Side-chain changes in a minibinder against a Lysinibacillus helix-loop-helix protein

The surface that this binder covers is formed by several helices and a connecting loop of a basic helix-loop-helix domain-containing protein from Lysinibacillus. Leucines, valines, methionines and a tyrosine make much of it nonpolar, with lysines and acidic residues alongside. All structures and effects on binding described here are computed rather than measured, and may be mistaken.

Target sequence: MGQLKLSDIQKQVAELDNKKKFYLDKENDHFIYYYPKFAEDKINEIFEELISTGEYCKENKLDKLSTYDKAMEYLQFLIIKHFTSLKDELENETFDTHYKTMKALEKKGLHRVFLDHMFDSAEVIKVLERKNGVEKLGELVMIELEKDERNKNRQLHVLGK

Starting binder, 68 residues: MSEAEREREREKERQAALVAAREILAKKANGEPVTEEDKAFLREMNKDPKFTMKLFVLYLFVAYEASQ

The two are predicted to dock like this:
Amino acid sequence: MGQLKLSDIQKQVAELDNKKKFYLDKENDHFIYYYPKFAEDKINEIFEELISTGEYCKENKLDKLSTYDKAMEYLQFLIIKHFTSLKDELENETFDTHYKTMKALEKKGLHRVFLDHMFDSAEVIKVLERKNGVEKLGELVMIELEKDERNKNRQLHVLGK
Amino acid sequence: MSEAEREREREKERQAALVAAREILAKKANGEPVTEEDKAFLREMNKDPKFTMKLFVLYLFVAYEASQ
């Protein structure tokens, strides 16, 4: 127990990159890689993706995030995506593919297995109760509420010159 | 007053706040004027993390409903 050093910080940060295997069927060697500890930058990515997905749904007139239960369902899916090897498989895939993957996990009951048994519940709660991530959602709402006034003022500024 | 009764009254207040928020967001989506009082109400709701996710969802719901 000594003074915190840069090397101590570097070791702690490096441990966030460690992955473990979780076996779905050990006899048939069916497993997924997962992160036992959730890095803050990946948690930030989850909330950024939730925001952009909400905007995508709005722009495309989709109701996929239009209830609290649907939004929480998708947030839980994003935890699974970002903290398992599914992130690499879903990289650059469409929202439709993401949504179908979420529903497939739910149909097989794997979403509960991953969230309740594979992940540490303290880490999952860290995402679900993340104040900074939730604040970004609220800021989006307020920005959009005020958007017509900014566009109106910008339009008047351009015309008045 | 029991704790269960107190929690029921808190839930009624939360639901009433969400109804009011939905009406404000619907005004915006329909192009109706949003007052400074409306904006202040939503800004105060946004300070409470218990409401913030629900406000984001209401924003998306109202946008979907208006597009139908």

The binder's third helix makes most of the contacts, including those with the target loop from Lys61 to Thr67. Its first two helices meet the target between Gly138 and Glu149. Each mutant is made from, and compared with, the best design so far, called the reference.

The first mutant carries F61V in the third helix, where Phe61 rests against target Ser66. By the model's reckoning, it is a far weaker binder than the reference. No reliable bound arrangement emerges, and Phe61 stays. Valine may be too short to reach the target loop, and its branching near the backbone suits a helix poorly.

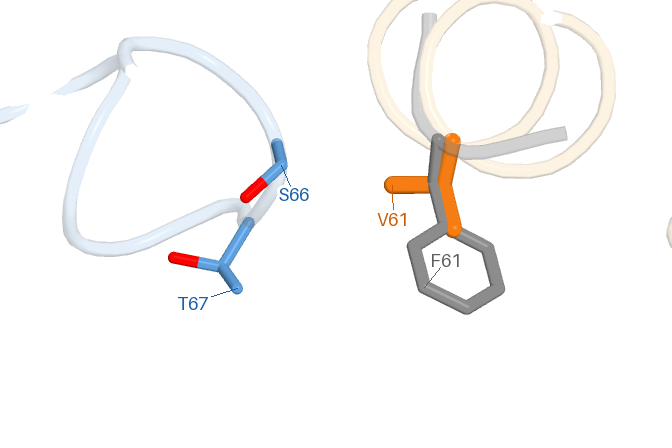
F61V beside target Ser66 and Thr67, with the old side chain gray, the new one orange and target residues blue. Each close-up shows one of several predicted models, with close polar atoms joined by dashes; the description keeps to bonds found in a majority of the models.

M53F changes a third-helix methionine that touches target Tyr68, Met72 and Leu137. From what the model says, it likely enhances binding. Phe53 keeps those partners and adds target Ala71, while binder Phe56 gains target Leu50. A broad, rigid ring probably fills this nonpolar patch better than a flexible chain. This mutant becomes the reference.

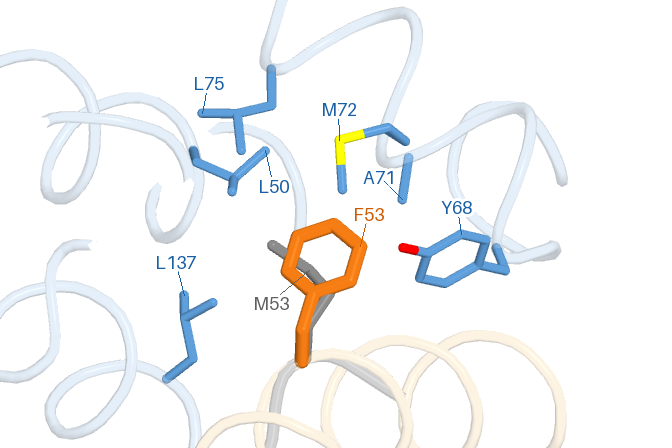
M53F among target Tyr68, Ala71, Met72 and Leu137.

Y59K replaces a third-helix tyrosine that lies against target Lys58, Val141 and Glu144 and hydrogen-bonds to Glu55. Carrying Y59K, the binder is predicted to bind far worse than the reference, and it cannot be placed with confidence. Despite the acidic neighbors, lysine probably cannot replace the ring's packing, and target Lys58 may repel it.

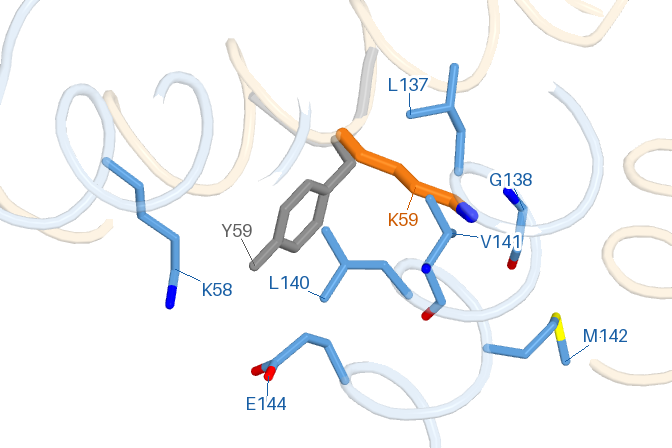
Y59K laid onto the earlier design's pose, near target Lys58, Val141 and Glu144.

F56I alters the middle of the third helix, where Phe56 meets target Leu50, Leu137 and Leu140. With this change, the modelled binder is probably far weaker than the reference. Its position on the target is unresolved. Isoleucine is also nonpolar, so the leucine cluster appears to need the size and shape of the ring as well.

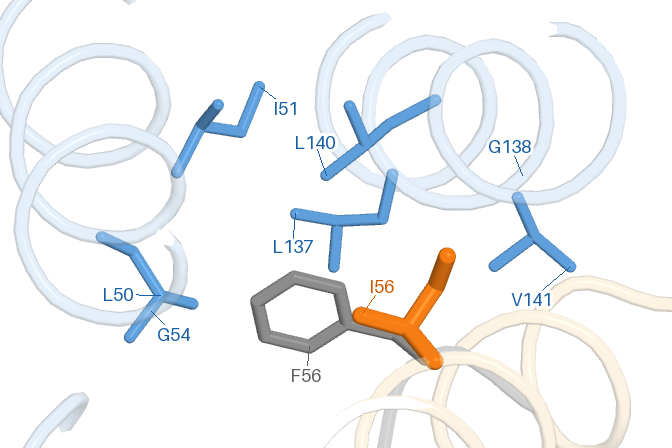
F56I overlaid on the earlier pose, with target Leu50, Leu137 and Leu140.

The next mutant combines R43V and Y59Q. Arg43, in the second helix, touches target Met142 and forms a salt bridge with Glu146, while Tyr59 contacts target Glu55, Lys58, Val141 and Glu144. The pair seems to hurt predicted binding greatly, leaving no dependable complex. A charge pair and an aromatic ring disappear together, so this mutant cannot apportion the loss.

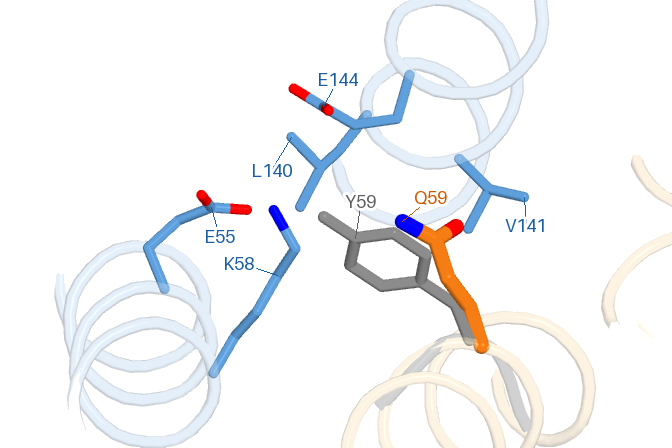
Y59Q overlaid on the earlier pose, with target Glu55, Lys58, Val141 and Glu144.

N46S and K54A shorten two side chains. Asn46, in the second helix, hydrogen-bonds to the backbone of target Gly138, and Lys54, in the third, leans on target Tyr68. The model reckons this variant a far weaker binder than the reference and finds no convincing placement. The shorter residues may fall short of their partners, though either change could be responsible.

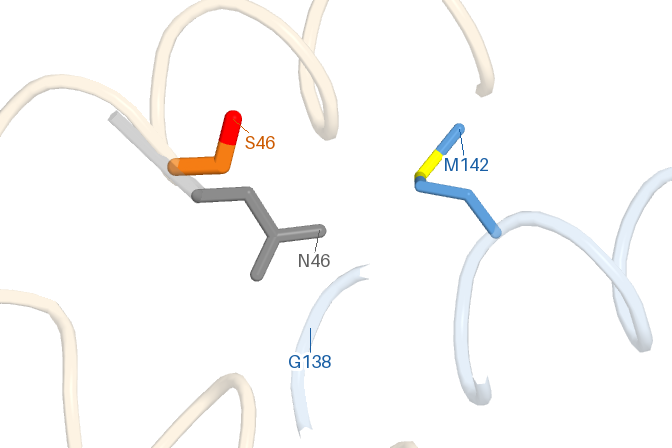
N46S overlaid on the earlier pose, with target Gly138 and Met142.

N46R and Y64A replace the same asparagine at target Gly138 and a third-helix tyrosine lying along target Lys61, Leu62 and Asp63. According to the model, the pair likely diminishes binding. Arg46 forms salt bridges with target Glu135 and Glu139 and touches Gly138 and Met142, but Ala64 makes no lasting contact. Elsewhere, packing is gained at target Leu50, Leu75 and Met142 and reduced at Leu145. Uncovering the loop may cost more than the salt bridges return, but the two changes are not separated.

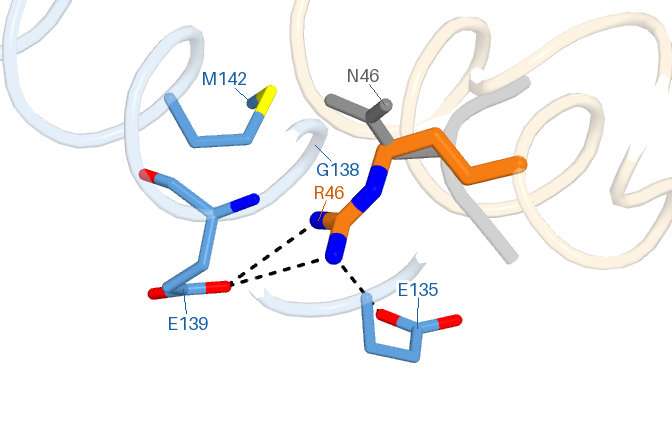
N46R with target Glu135, Gly138, Glu139 and Met142.

K28H lies in the first helix. Lys28 touches target Leu145, hydrogen-bonds to its backbone and pairs with the charge of Asp148. Carrying K28H, the binder is expected to bind about like the reference. His28 touches both target residues and hydrogen-bonds to Asp148, while binder Val34 and Lys39 lose target Leu145. One polar interaction apparently substitutes for another, and the reference keeps Lys28.

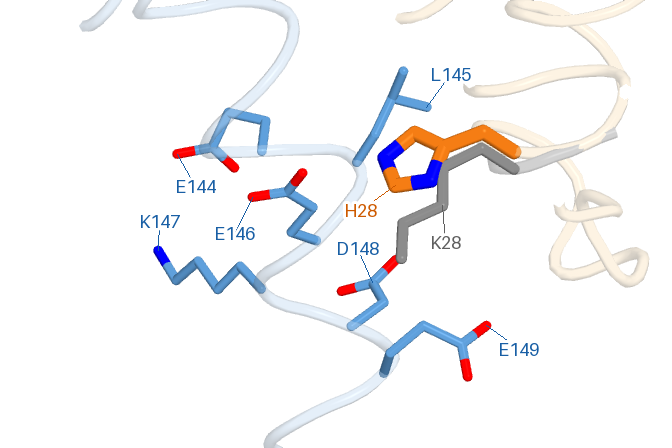
K28H with target Glu144, Leu145 and Asp148.

N46Q and F53D change the asparagine at target Gly138 and the ring that meets target Tyr68, Ala71, Met72 and Leu137. With both, the binder is probably far weaker than the reference in the prediction, which yields no trustworthy complex. Burying aspartate's charge in a nonpolar patch is a plausible cause, although Gln46 may contribute.

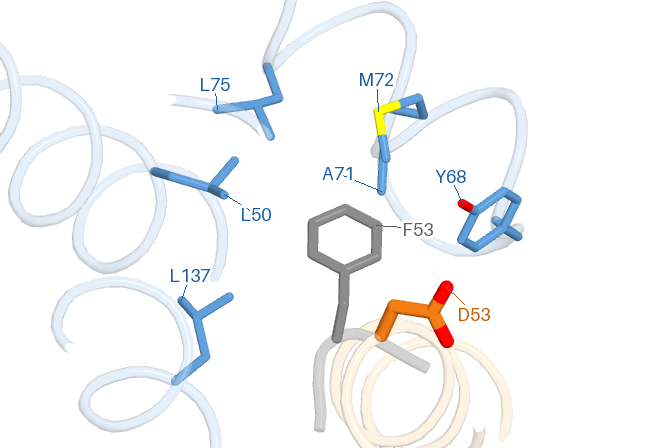
F53D overlaid on the earlier pose, with target Tyr68, Ala71, Met72 and Leu137.

V34R and T52W enlarge a binder loop valine touching target Leu145 and a third-helix threonine touching target Val134. In the model, these changes seem to hurt badly, and the binder has no clear placement. Tryptophan may crowd the target helix, or arginine may suit the leucine poorly.

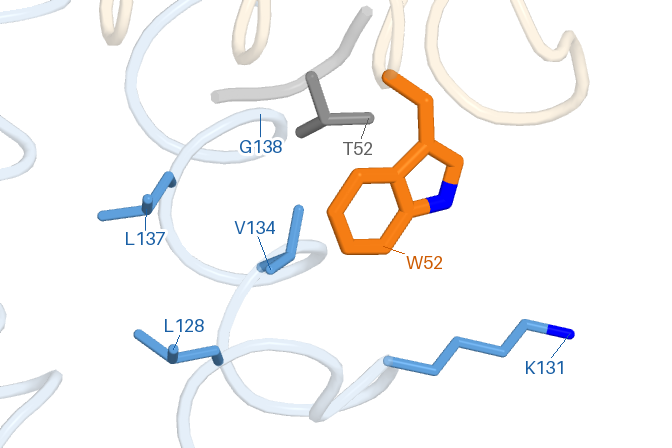
T52W overlaid on the earlier pose, with target Lys131, Val134 and Leu137.

K54L replaces only the binder lysine that rests on target Tyr68. By the model's reckoning, this variant is a far weaker binder than the reference. No reliable complex results, and the original contact hardly explains so large an effect. The position may be partly exposed and prefer a long, flexible chain with a charged tip.

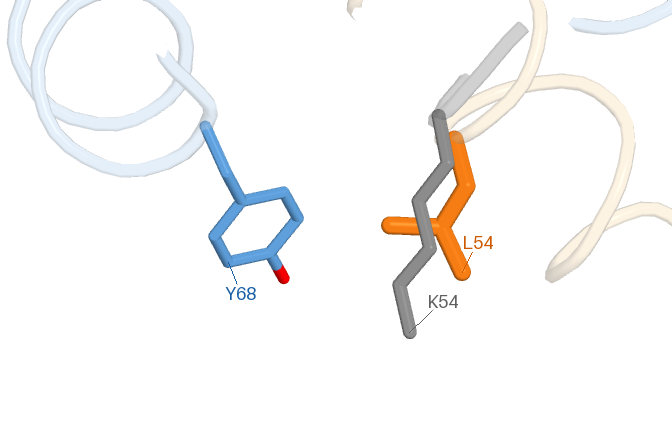
K54L beside target Tyr68.

Y59Q now appears alone, replacing the ring that contacts target Glu55, Lys58, Val141 and Glu144. From what the model says, it likely diminishes binding sharply, with the bound arrangement left uncertain. It could therefore account for the earlier loss without R43V. Glutamine and lysine can both donate hydrogen bonds, so their shared outcome suggests that the aromatic surface matters.

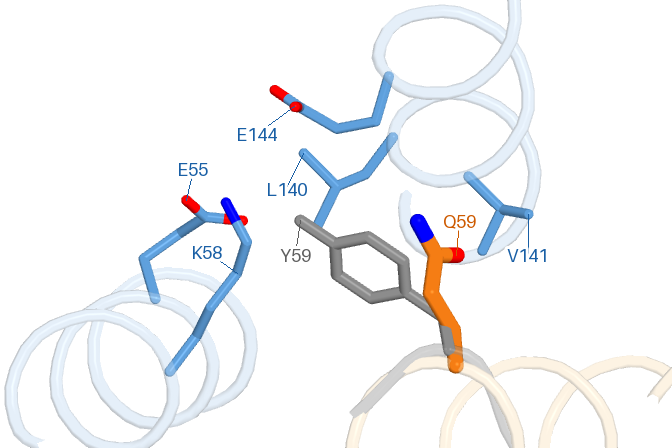
Y59Q overlaid on the earlier pose, near target Glu55, Lys58, Val141 and Glu144.

L60F changes a third-helix leucine that sits against target Gly54 and Leu65. Carrying L60F, the binder is predicted to bind far worse than the reference, and no credible placement is found. Glycine lets a neighboring side chain approach the target backbone closely, and the space there may admit leucine but not a rigid ring.

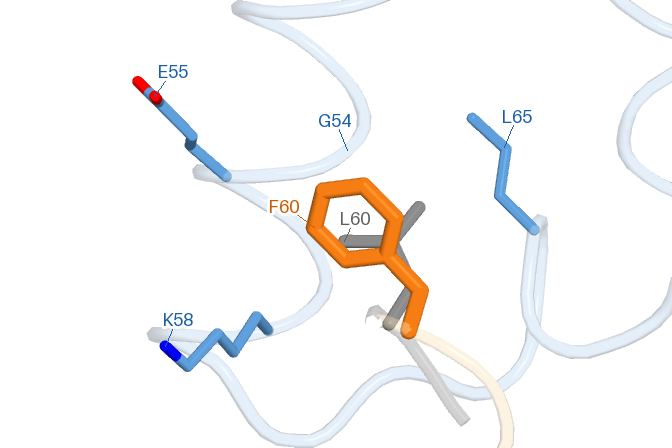
L60F with target Gly54, Glu55, Lys58 and Leu65.

A20V and F61R change a first-helix alanine with no persistent target contact and the phenylalanine at target Ser66. Carrying both, the modelled binder is probably stronger than the reference. Arg61 still touches target Ser66, and Val20 makes no lasting contact. Binder Lys39 and Leu42 shift from target Leu145 to Met142, binder Val34 also leaves Leu145, and binder Pro49 gains target Val134. Arginine may supply reach that valine lacked at position 61, while Val20 may adjust the binder's own packing. Neither can be credited alone, and both enter the new reference.

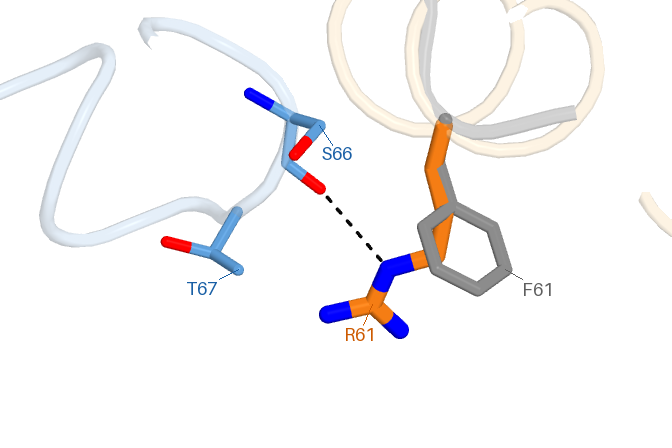
F61R beside target Ser66 and Thr67.

T52I makes the binder threonine at target Val134 fully nonpolar. The change seems to do little or nothing to predicted binding. Ile52 adds target Glu135 and Leu137, but binder Pro49 loses target Val134 and binder Tyr59 loses a hydrogen bond to target Lys58. Gains and losses may cancel, and Thr52 stays.

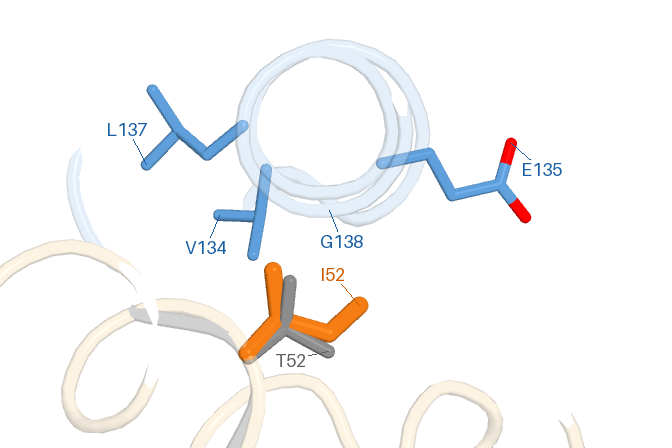
T52I with target Val134, Glu135 and Leu137.

P49L lies near the start of the third helix, where Pro49 touches target Val134. The model reckons this variant a stronger binder than the reference. Leu49 keeps that contact and reaches target Lys131, although binder Tyr59 loses its hydrogen bond to target Lys58. Leucine probably extends the nonpolar interface along the hydrocarbon part of Lys131. This mutant becomes the reference.

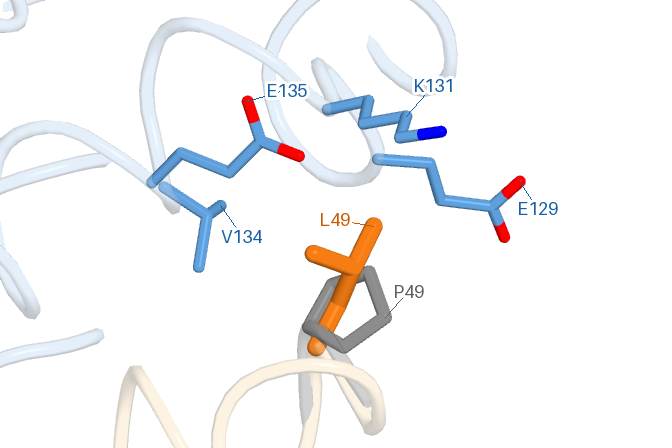
P49L with target Lys131 and Val134.

F56K puts lysine in place of the binder ring among target Leu50, Leu137 and Leu140. According to the model, it likely diminishes binding severely, and no dependable complex forms. The leucines offer no partner for a buried charge. Together with F56I, this suggests a need for both bulk and nonpolar character.

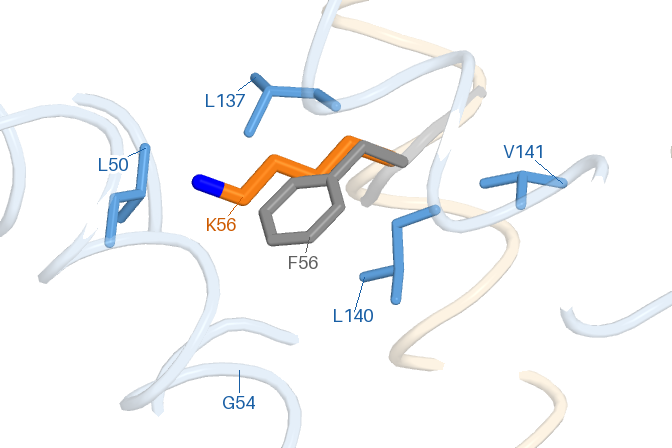
F56K overlaid on the earlier pose, with target Leu50, Leu137 and Leu140.

The best design of the series carries A20V, P49L, M53F and F61R. It is predicted to bind far better than the starting binder, and its interface is modelled with confidence.

Final sequence: MSEAEREREREKERQAALVVAREILAKKANGEPVTEEDKAFLREMNKDLKFTFKLFVLYLRVAYEASQ

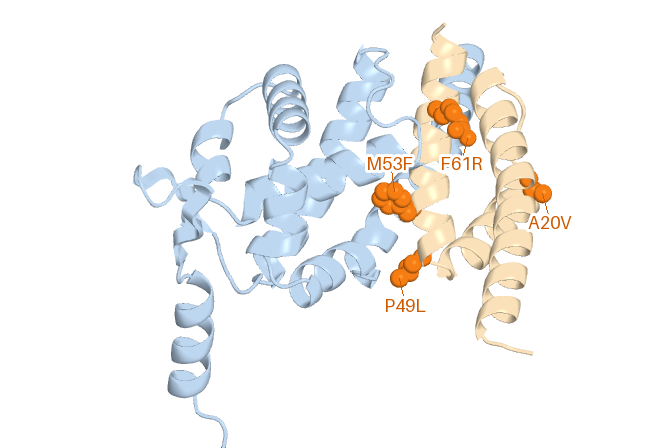
The final complex, with the target pale blue, the binder pale orange and side chains that differ from the start as orange spheres.

The predictions favor a binder whose third helix presents a closely fitted, largely nonpolar face. Phe53 suits the patch around target Tyr68 and Met72, Phe56 suits the leucine cluster, and Tyr59 lies between target Lys58, Val141 and Glu144. Leucine is preferred at binder position 60, against target Gly54, and at position 49, against target Lys131 and Val134. Long side chains are favored alongside this face, with lysine at binder position 54 and arginine, tested only with Val20, at position 61. The first two helices add salt bridges from Lys28 and Arg43 to target Asp148 and Glu146.

Histidine at binder position 28 and isoleucine at 52 are tolerated without predicted gain. The changes to avoid are those that put charge into the nonpolar patches, remove the rings at 56 or 59, enlarge Leu60 to a ring, or place leucine at 54 or valine at 61.